Designing a minibinder against Salinicola formate dehydrogenase

The target is formate dehydrogenase from Salinicola, possibly a single domain of it: MNDSGHGGPTTPLIKMVNQISANNLHHGDDAQAADLVAAHLKKFWARSMKRQIIDYAGTDGGELSPVSRLAIARLKTMSSTVKDWEETSDAG

The starting minibinder has 94 residues: SKAKKVLKKLAKKLLKSQKSKLARKVAKYGIKLVLKKIKKSKLSDKELIKLIKKEIEFLRNLIKVYEVAEKEGEYEENDEDPSDEEIFNEVALN

Predicted starting complex, target first:
Amino acid sequence: MNDSGHGGPTTPLIKMVNQISANNLHHGDDAQAADLVAAHLKKFWARSMKRQIIDYAGTDGGELSPVSRLAIARLKTMSSTVKDWEETSDAG
Amino acid sequence: SKAKKVLKKLAKKLLKSQKSKLARKVAKYGIKLVLKKIKKSKLSDKELIKLIKKEIEFLRNLIKVYEVAEKEGEYEENDEDPSDEEIFNEVALN
Repeated sequence: MNDSGHGGPTTPLIKMVNQISANNLHHGDDAQAADLVAAHLKKFWARSMKRQIIDYAGTDGGELSPVSRLAIARLKTMSSTVKDWEETSDAG
Repeated sequence: SKAKKVLKKLAKKLLKSQKSKLARKVAKYGIKLVLKKIKKSKLSDKELIKLIKKEIEFLRNLIKVYEVAEKEGEYEENDEDPSDEEIFNEVALN
């Protein structure tokens, strides 16, 4: 009984991030493009969308462009690092 | 400088032409990034103006991605965490 997977809601997210990445290739450096894409996703995508694309990159990731894969890895790191630096306001 | 005046003119035109709140937010963020890039650049005003026009064109393309996604119901906007926005703004402005 294989009830493990289906491609439903994640497929549009893959398409979107690949399009956003392609739009950033004019910078000529994949690392710089990936940083810009990651910051963009962090700012504009809902938490559920970010979690879904991070999960996809960590499990299969096969349909992500190289810049998209790098950006999603960066996005995951940015979320952890940024939250740690914000703890001064929550120190109560 | 002449390059910053061109950016202000093109940015105002771009923002005025946006019909959706999301498109305007994406445009504003992108304009801040362009400003940061030209402030760090050692290019002449002539080369900076060329760069600015190119960056605004790419920003229009990026806005179209979100316009299509909204029309097709494939996009959810950020949950409105102000601390996340504040941190991104700080990074983008440096």

All structures and binding changes described here are predictions from a computational model, not measurements.

1. Binder V26 rests against target F44, binder L62 lies against target I20 and H40, and binder E90 has no lasting contact. Is V26I+L62N+E90K predicted to compromise recognition of the target? No, recognition improves, and this candidate becomes the running best. The binder shifts: I26 in helix 2 reaches target H40 as well as F44, N62 in helix 3 hydrogen-bonds to target N23, and K90 stays free. Binder E74 also gains a salt bridge to target K15. An amide plausibly suits the polar N23, but no single mutation can take the credit.

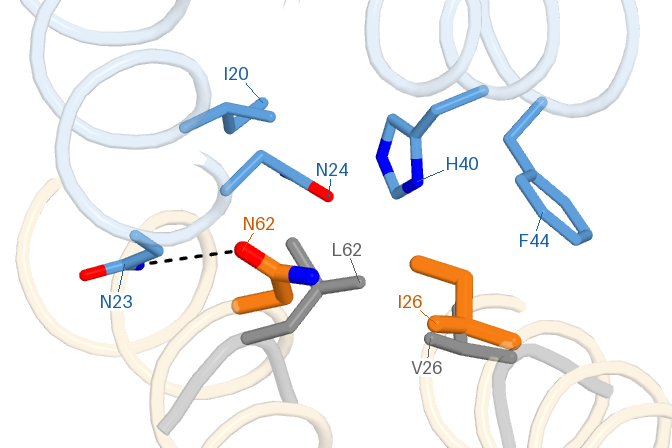
L62N and V26I near target I20, N23, H40 and F44, with old side chains gray, new ones orange and target residues blue. Dashes in these pictures mark polar contacts in a single prediction; the text goes by what most predictions agree on, which may be fewer bonds.

2. Binder L33, in helix 2, makes no consistent contact with the target. Is the L33F variant predicted to bind worse than the running best? Yes, worse. The phenylalanine finds no steady partner in this pose either, so the contacts do not explain the decline.

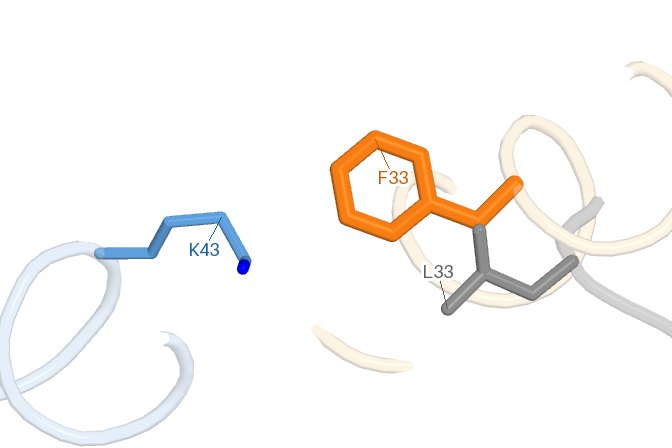
L33F beside target K43.

3. Binder V91, in helix 4, also lacks a regular partner. What, in brief, is the predicted binding consequence of V91I? A large decline. I91 makes no lasting contact, but the binder moves: its E74 loses target P12 and K15, and its Y75 leaves target M16. The extra carbon may act indirectly, by altering how helix 4 sits.

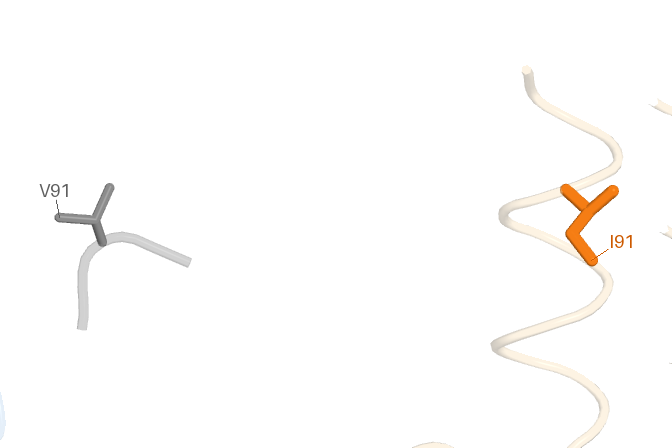
V91I, with no target residue near enough to be drawn.

4. Binder E55, in helix 3, hydrogen-bonds to target H27, while binder loop residue E74 touches target P12 and pairs with K15. Does E55R+E74D compromise predicted recognition? Yes, severely. The binder can no longer be placed with confidence. Either the charge reversal at 55 or the shorter reach of aspartate at 74 could be responsible.

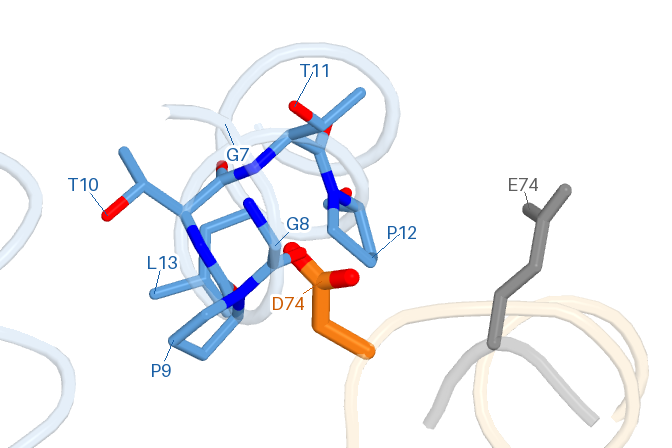
E74D beside the target stretch from G7 to L13.

5. Binder N61 has a backbone hydrogen bond with target N23, binder E80 leans on target R47, and binder D84 forms salt bridges with target R47 and K50. Is N61Q+E80D+D84E expected to bind worse than the running best? Yes, worse. The pose changes, Q61 only grazes N23, and neither new acid holds a contact. All charges are preserved, which suggests that side-chain length matters at one or more of these positions.

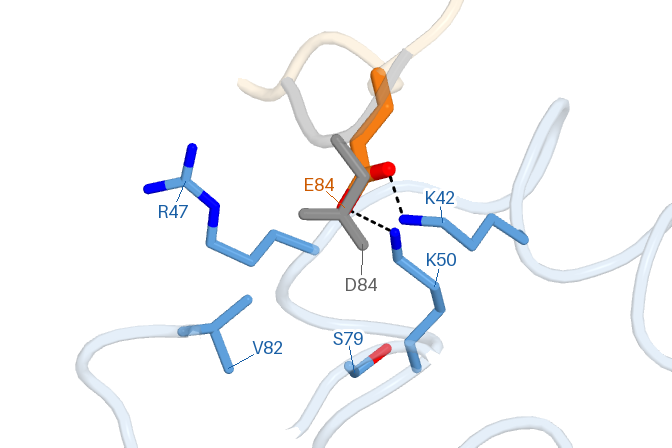
D84E with target K42, R47 and K50.

6. Binder E55, the hydrogen-bond partner of target H27, now changes alone. How would you sum up the computed effect of E55R on binding? A steep decline. No reliable pose emerges, so this mutation is damaging even without E74D. A long, positive arginine probably cannot replace a carboxylate beside the histidine.

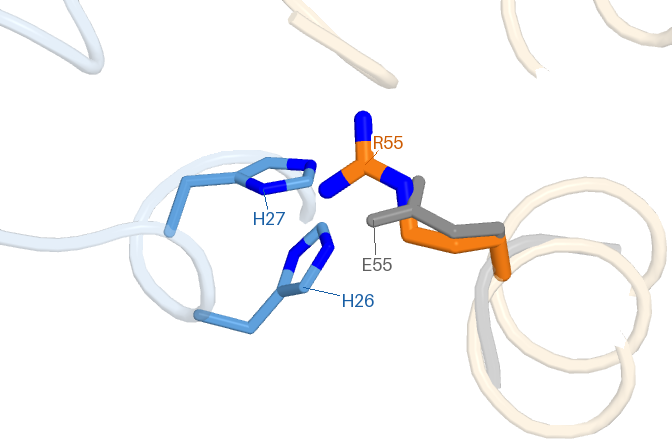
E55R beside target H26 and H27.

7. Binder Y66, in helix 3, nestles among target M16, I20, H40 and W45, hydrogen-bonding to the last two. Does Y66K compromise modelled recognition? Yes, badly. The prediction settles on no clear arrangement. Lysine likely brings a charge into a largely nonpolar pocket while giving up both the ring and its hydroxyl.

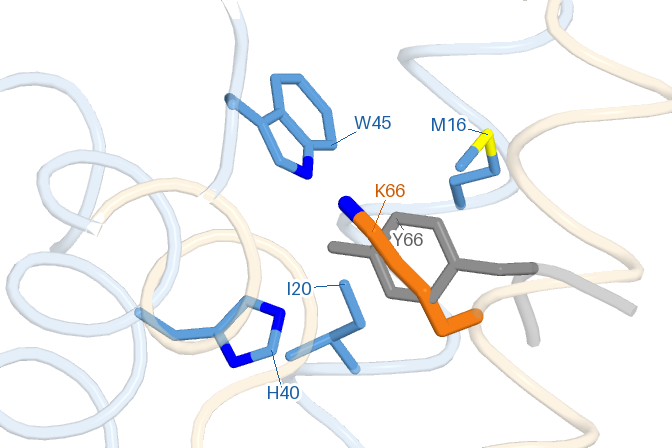
Y66K among target M16, I20, H40 and W45.

8. In binder helix 3, K54 brushes target H26 and A69 sits against target M16. Is K54R+A69V predicted to bind worse than the running best? Yes, far worse. Its placement is uncertain. Branched valine may crowd a spot that fits alanine, although the arginine cannot be ruled out.

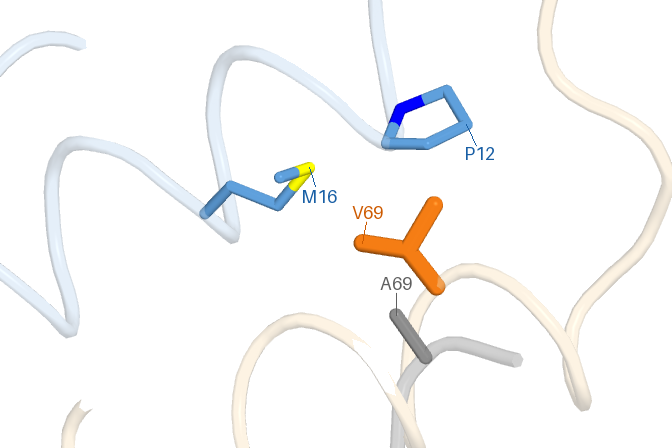
A69V next to target P12 and M16.

9. Binder Y29, in helix 2, lies against target K43 and F44. What, in short, does Y29L do to predicted binding? It brings a large decline. Leucine keeps only F44, and as the binder shifts, its L22, I26 and F58 lose target F44, H40 and H26, respectively. A flat ring seems better able to span K43 and F44 and steady the pose.

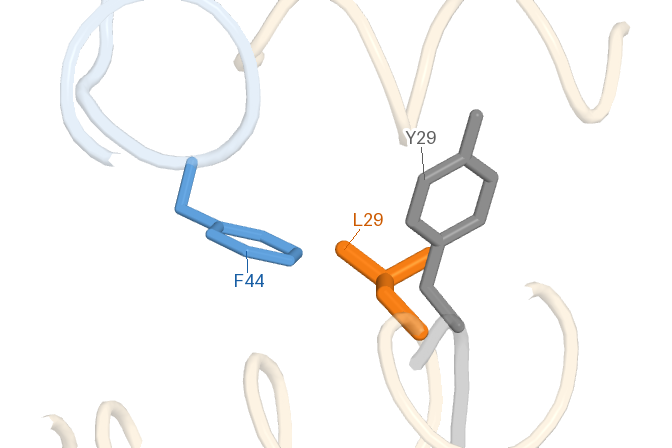
Y29L beside target F44.

10. Binder E55 hydrogen-bonds to target H27, and binder E85, in helix 4, forms a salt bridge with target K43. Is E55Q+E85S expected to compromise recognition? Yes, greatly. No dependable pose is found. Glutamine can still form hydrogen bonds, so this result and E55R together hint that the negative charge at 55 matters, but removing the acid at 85 could also explain it.

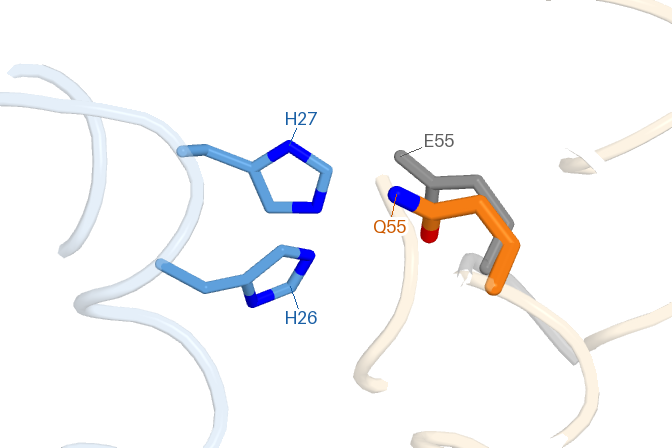
E55Q near target H26 and H27.

11. Binder Y29 contacts target K43 and F44, and binder F58, in helix 3, covers target N23 and H26. Is Y29F+F58N predicted to bind worse than the running best? No, it's better, and both mutations are carried forward. In a shifted pose, F29 adds target A39 and N58 hydrogen-bonds to the backbone of target N23. Binder L33 and K37 now reach target L36 and Q32, respectively, though some packing on target H40 and F44 is lost. Keeping the ring at 29 while offering N23 another polar partner may account for the gain, but the two effects are not separated.

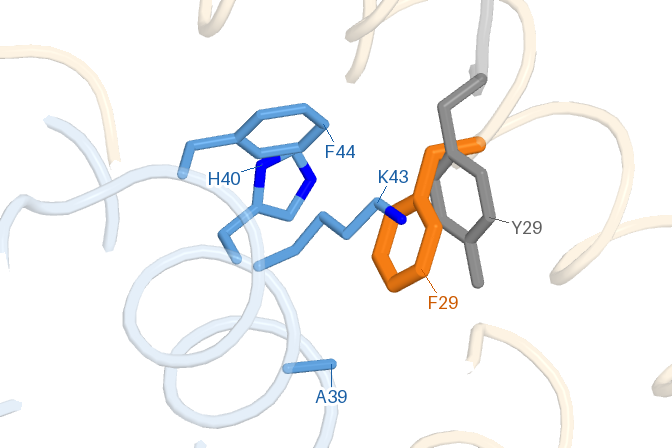
Y29F with target A39, H40, K43 and F44.

12. Binder L93, in the terminal loop, touches target L36. What is the predicted binding consequence of L93F? Negligible. The running best stays as it is. F93 has no stable contact, while binder E55 picks up target H26, so the contact at 93 appears dispensable.

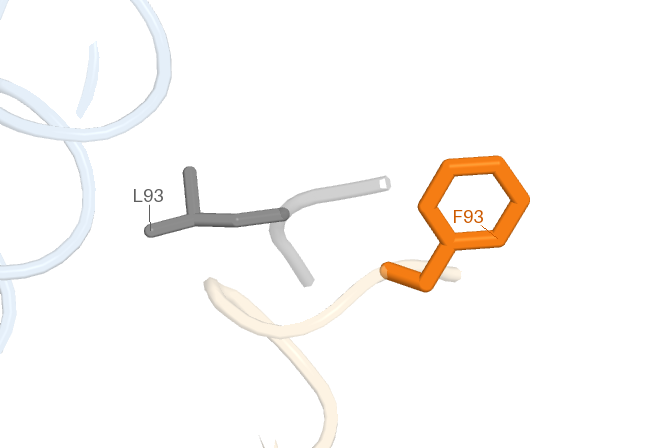
L93F, with no target residue close enough to show.

13. Binder I26 touches target F44. Binder loop residue N78 hydrogen-bonds to the backbone of target K42, K43 and F44 and lies along K43 to W45. Does I26Y+N78E compromise predicted recognition? Yes, severely. The binder has no well-defined position. Glutamate's side chain cannot donate hydrogen bonds to backbone carbonyls as asparagine's can, a plausible cause, though tyrosine may also be too bulky at 26.

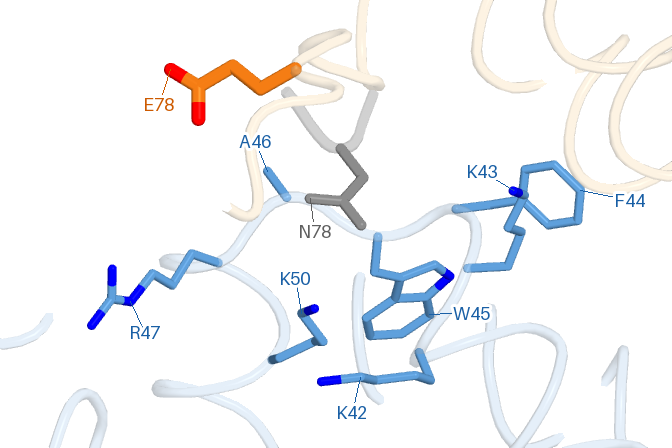
N78E alongside target K42 to R47 and K50.

14. Binder N62 hydrogen-bonds to target N23, binder Y66 fills its pocket and bonds to target W45, and binder K90 now rests on target M78. Is N62L+Y66F+K90F expected to bind worse than the running best? Yes, much worse. No convincing complex is predicted. Losing the polar groups at 62 and 66 is a likely reason, but neither is isolated from the change at 90.

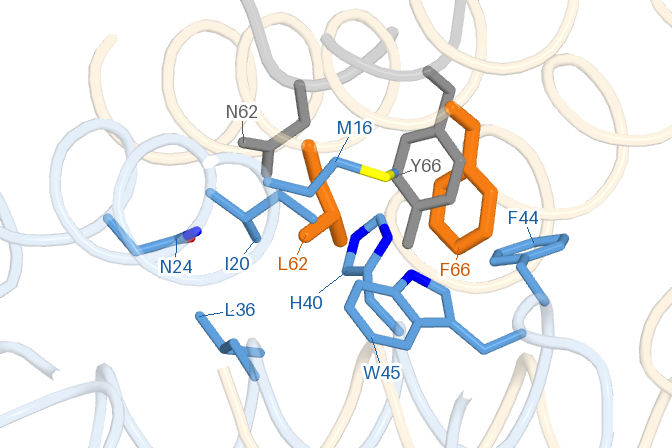
Y66F and N62L among target M16, I20, N24, H40 and W45.

15. Binder L33 now lies against target L36. What, is the predicted binding consequence of L33F in this setting? Improvement. The candidate becomes the running best. F33 spans target L36 and A39, while binder V91 gives up A39. The same mutation hurt in candidate 2, when position 33 had no partner; the shift in candidate 11 probably brought a nonpolar surface within the ring's reach.

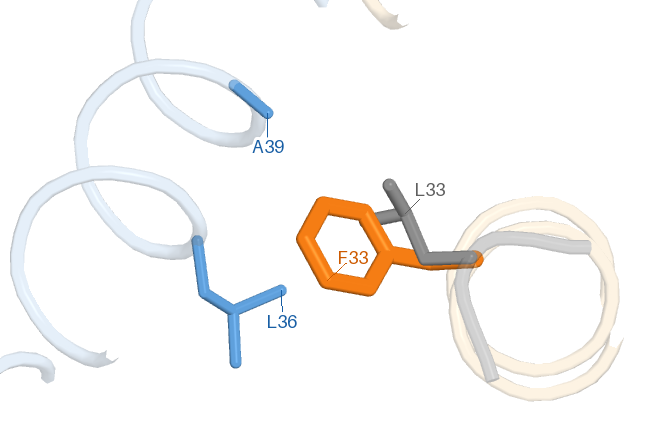
L33F beside target L36 and A39.

16. Binder N58 bonds to the backbone of target N23, binder E80 pairs with target R47 and K50, and binder I87 sits against target A39, K42 and K43. Does N58Q+E80R+I87R compromise computed recognition? Yes, heavily. Q58 touches target N23 and H26 without the hydrogen bond, and neither arginine holds a contact. Despite some new packing elsewhere, binder K37 and N78 lose their bonds to target Q32 and K42. This basic stretch of the target may well repel the added positive charges.

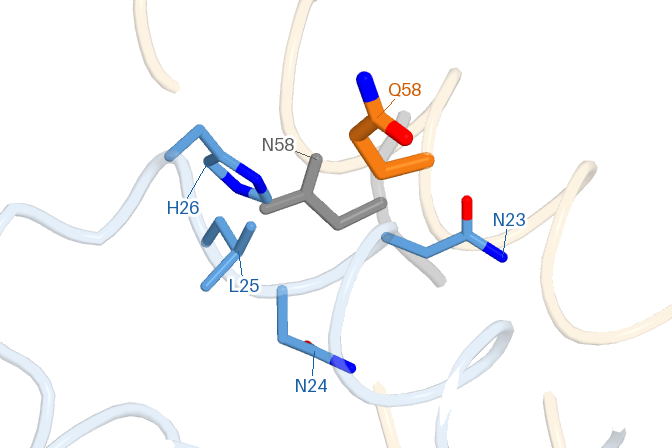
N58Q beside target N23 to H26.

17. Binder F29 covers target A39, K43 and F44. Binder Y66 touches target M16, I20, F44 and W45, with hydrogen bonds to H40 and W45. Is F29L+Y66W predicted to bind worse than the running best? Yes, far worse. The pose is left unresolved. Leucine at 29 already hurt on its own in candidate 9, and tryptophan may overfill the tyrosine's pocket.

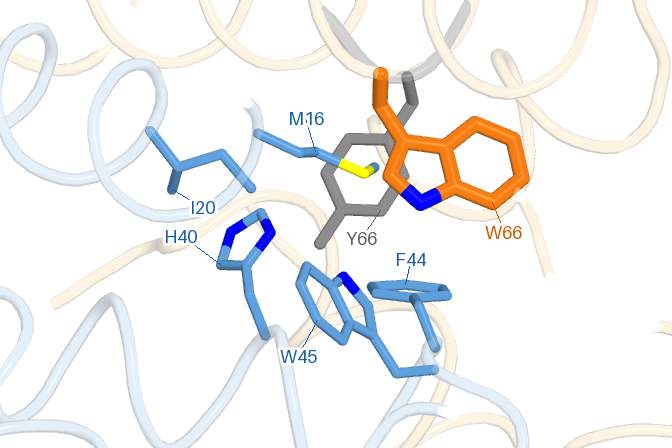
Y66W among target M16, I20, H40, F44 and W45.

18. Binder F29, P82 and I87 all touch target K43, with P82 adding a backbone hydrogen bond and the other two reaching target A39. Which word describes the predicted effect of F29W+P82V+I87Y on binding? Decline. W29 spreads onto target L36 and H40, but V82 only skims target K42, Y87 moves to target M78, and binder K90 and V91 lose M78. Binder F33 also loses A39. The larger rings may displace their neighbors, or the loop may need its proline.

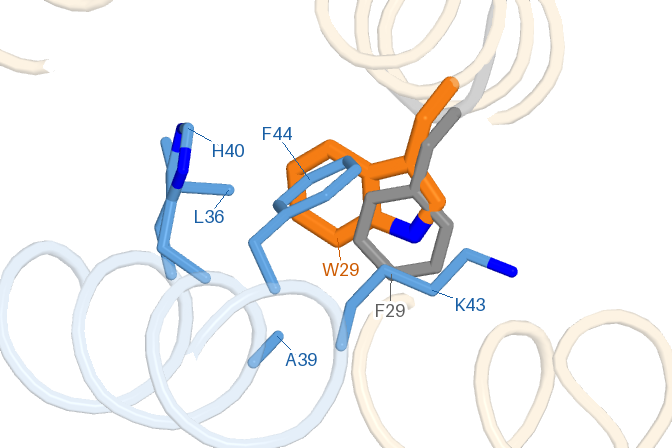
F29W with target L36, A39, H40, K43 and F44.

19. Binder loop residue E77 makes only glancing contact with target F44 and A46. Is E77P predicted to compromise recognition? Yes, sharply. P77 has no steady partner and the binder shifts. It gains some packing on target H40 and F44, but its F29 and F33 lose target A39 and its K37 loses target Q32. Proline probably distorts the loop between binder E76 and N78, both of which bond to the target's backbone.

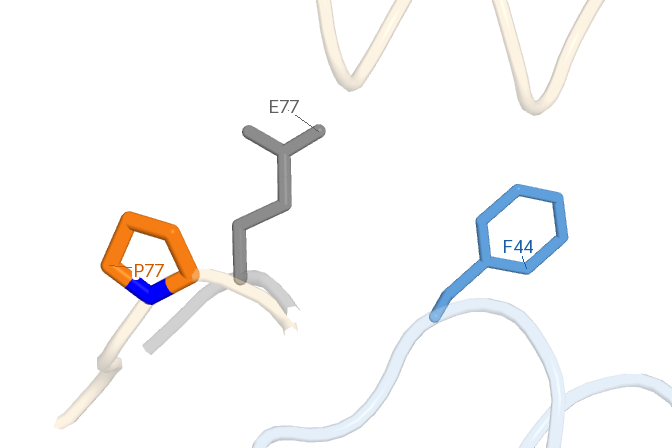
E77P near target F44.

The best design overall is candidate 15, which carries V26I+Y29F+L33F+F58N+L62N+E90K and is predicted to bind far better than the start, with a confidently modelled interface: SKAKKVLKKLAKKLLKSQKSKLARKIAKFGIKFVLKKIKKSKLSDKELIKLIKKEIENLRNNIKVYEVAEKEGEYEENDEDPSDEEIFNKVALN

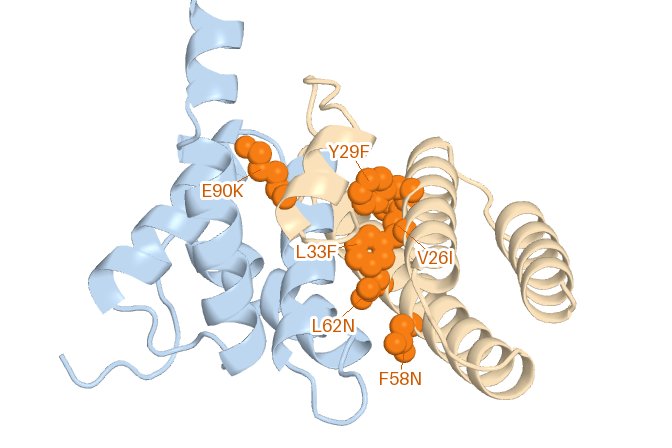
The final complex, with the target pale blue, the binder pale orange and side chains that differ from the start as orange spheres.

The predictions favor a nonpolar face on binder helix 2, with I26 against target F44 and phenylalanines at 29 and 33 over target L36, A39, K43 and F44. The ring at 33 helps only in a pose that lets it reach the target. On helix 3, they favor short amides at 58, 61 and 62 around target N23, and a tyrosine at 66 that packs among target M16, I20, F44 and W45 while hydrogen-bonding to H40 and W45. Binder V65, A69 and Y75 complete the packing around target M16.

Further along, the favored binder follows the target's backbone with E76 and N78, meets target K43, R47 and K50 with acids at 80, 81 and 84, and lays I87, K90 and V91 against the target's helices.

Taken singly, leucine at 29, arginine at 55, lysine at 66, proline at 77 and isoleucine at 91 are all strongly disfavored, the last two at positions with little or no direct contact when tried. With less certainty, because the mutations came in groups, the predictions also argue against other rings at 66, extra bulk at 69, an acid at 78, and positive charges or altered acid lengths facing the target's basic patch.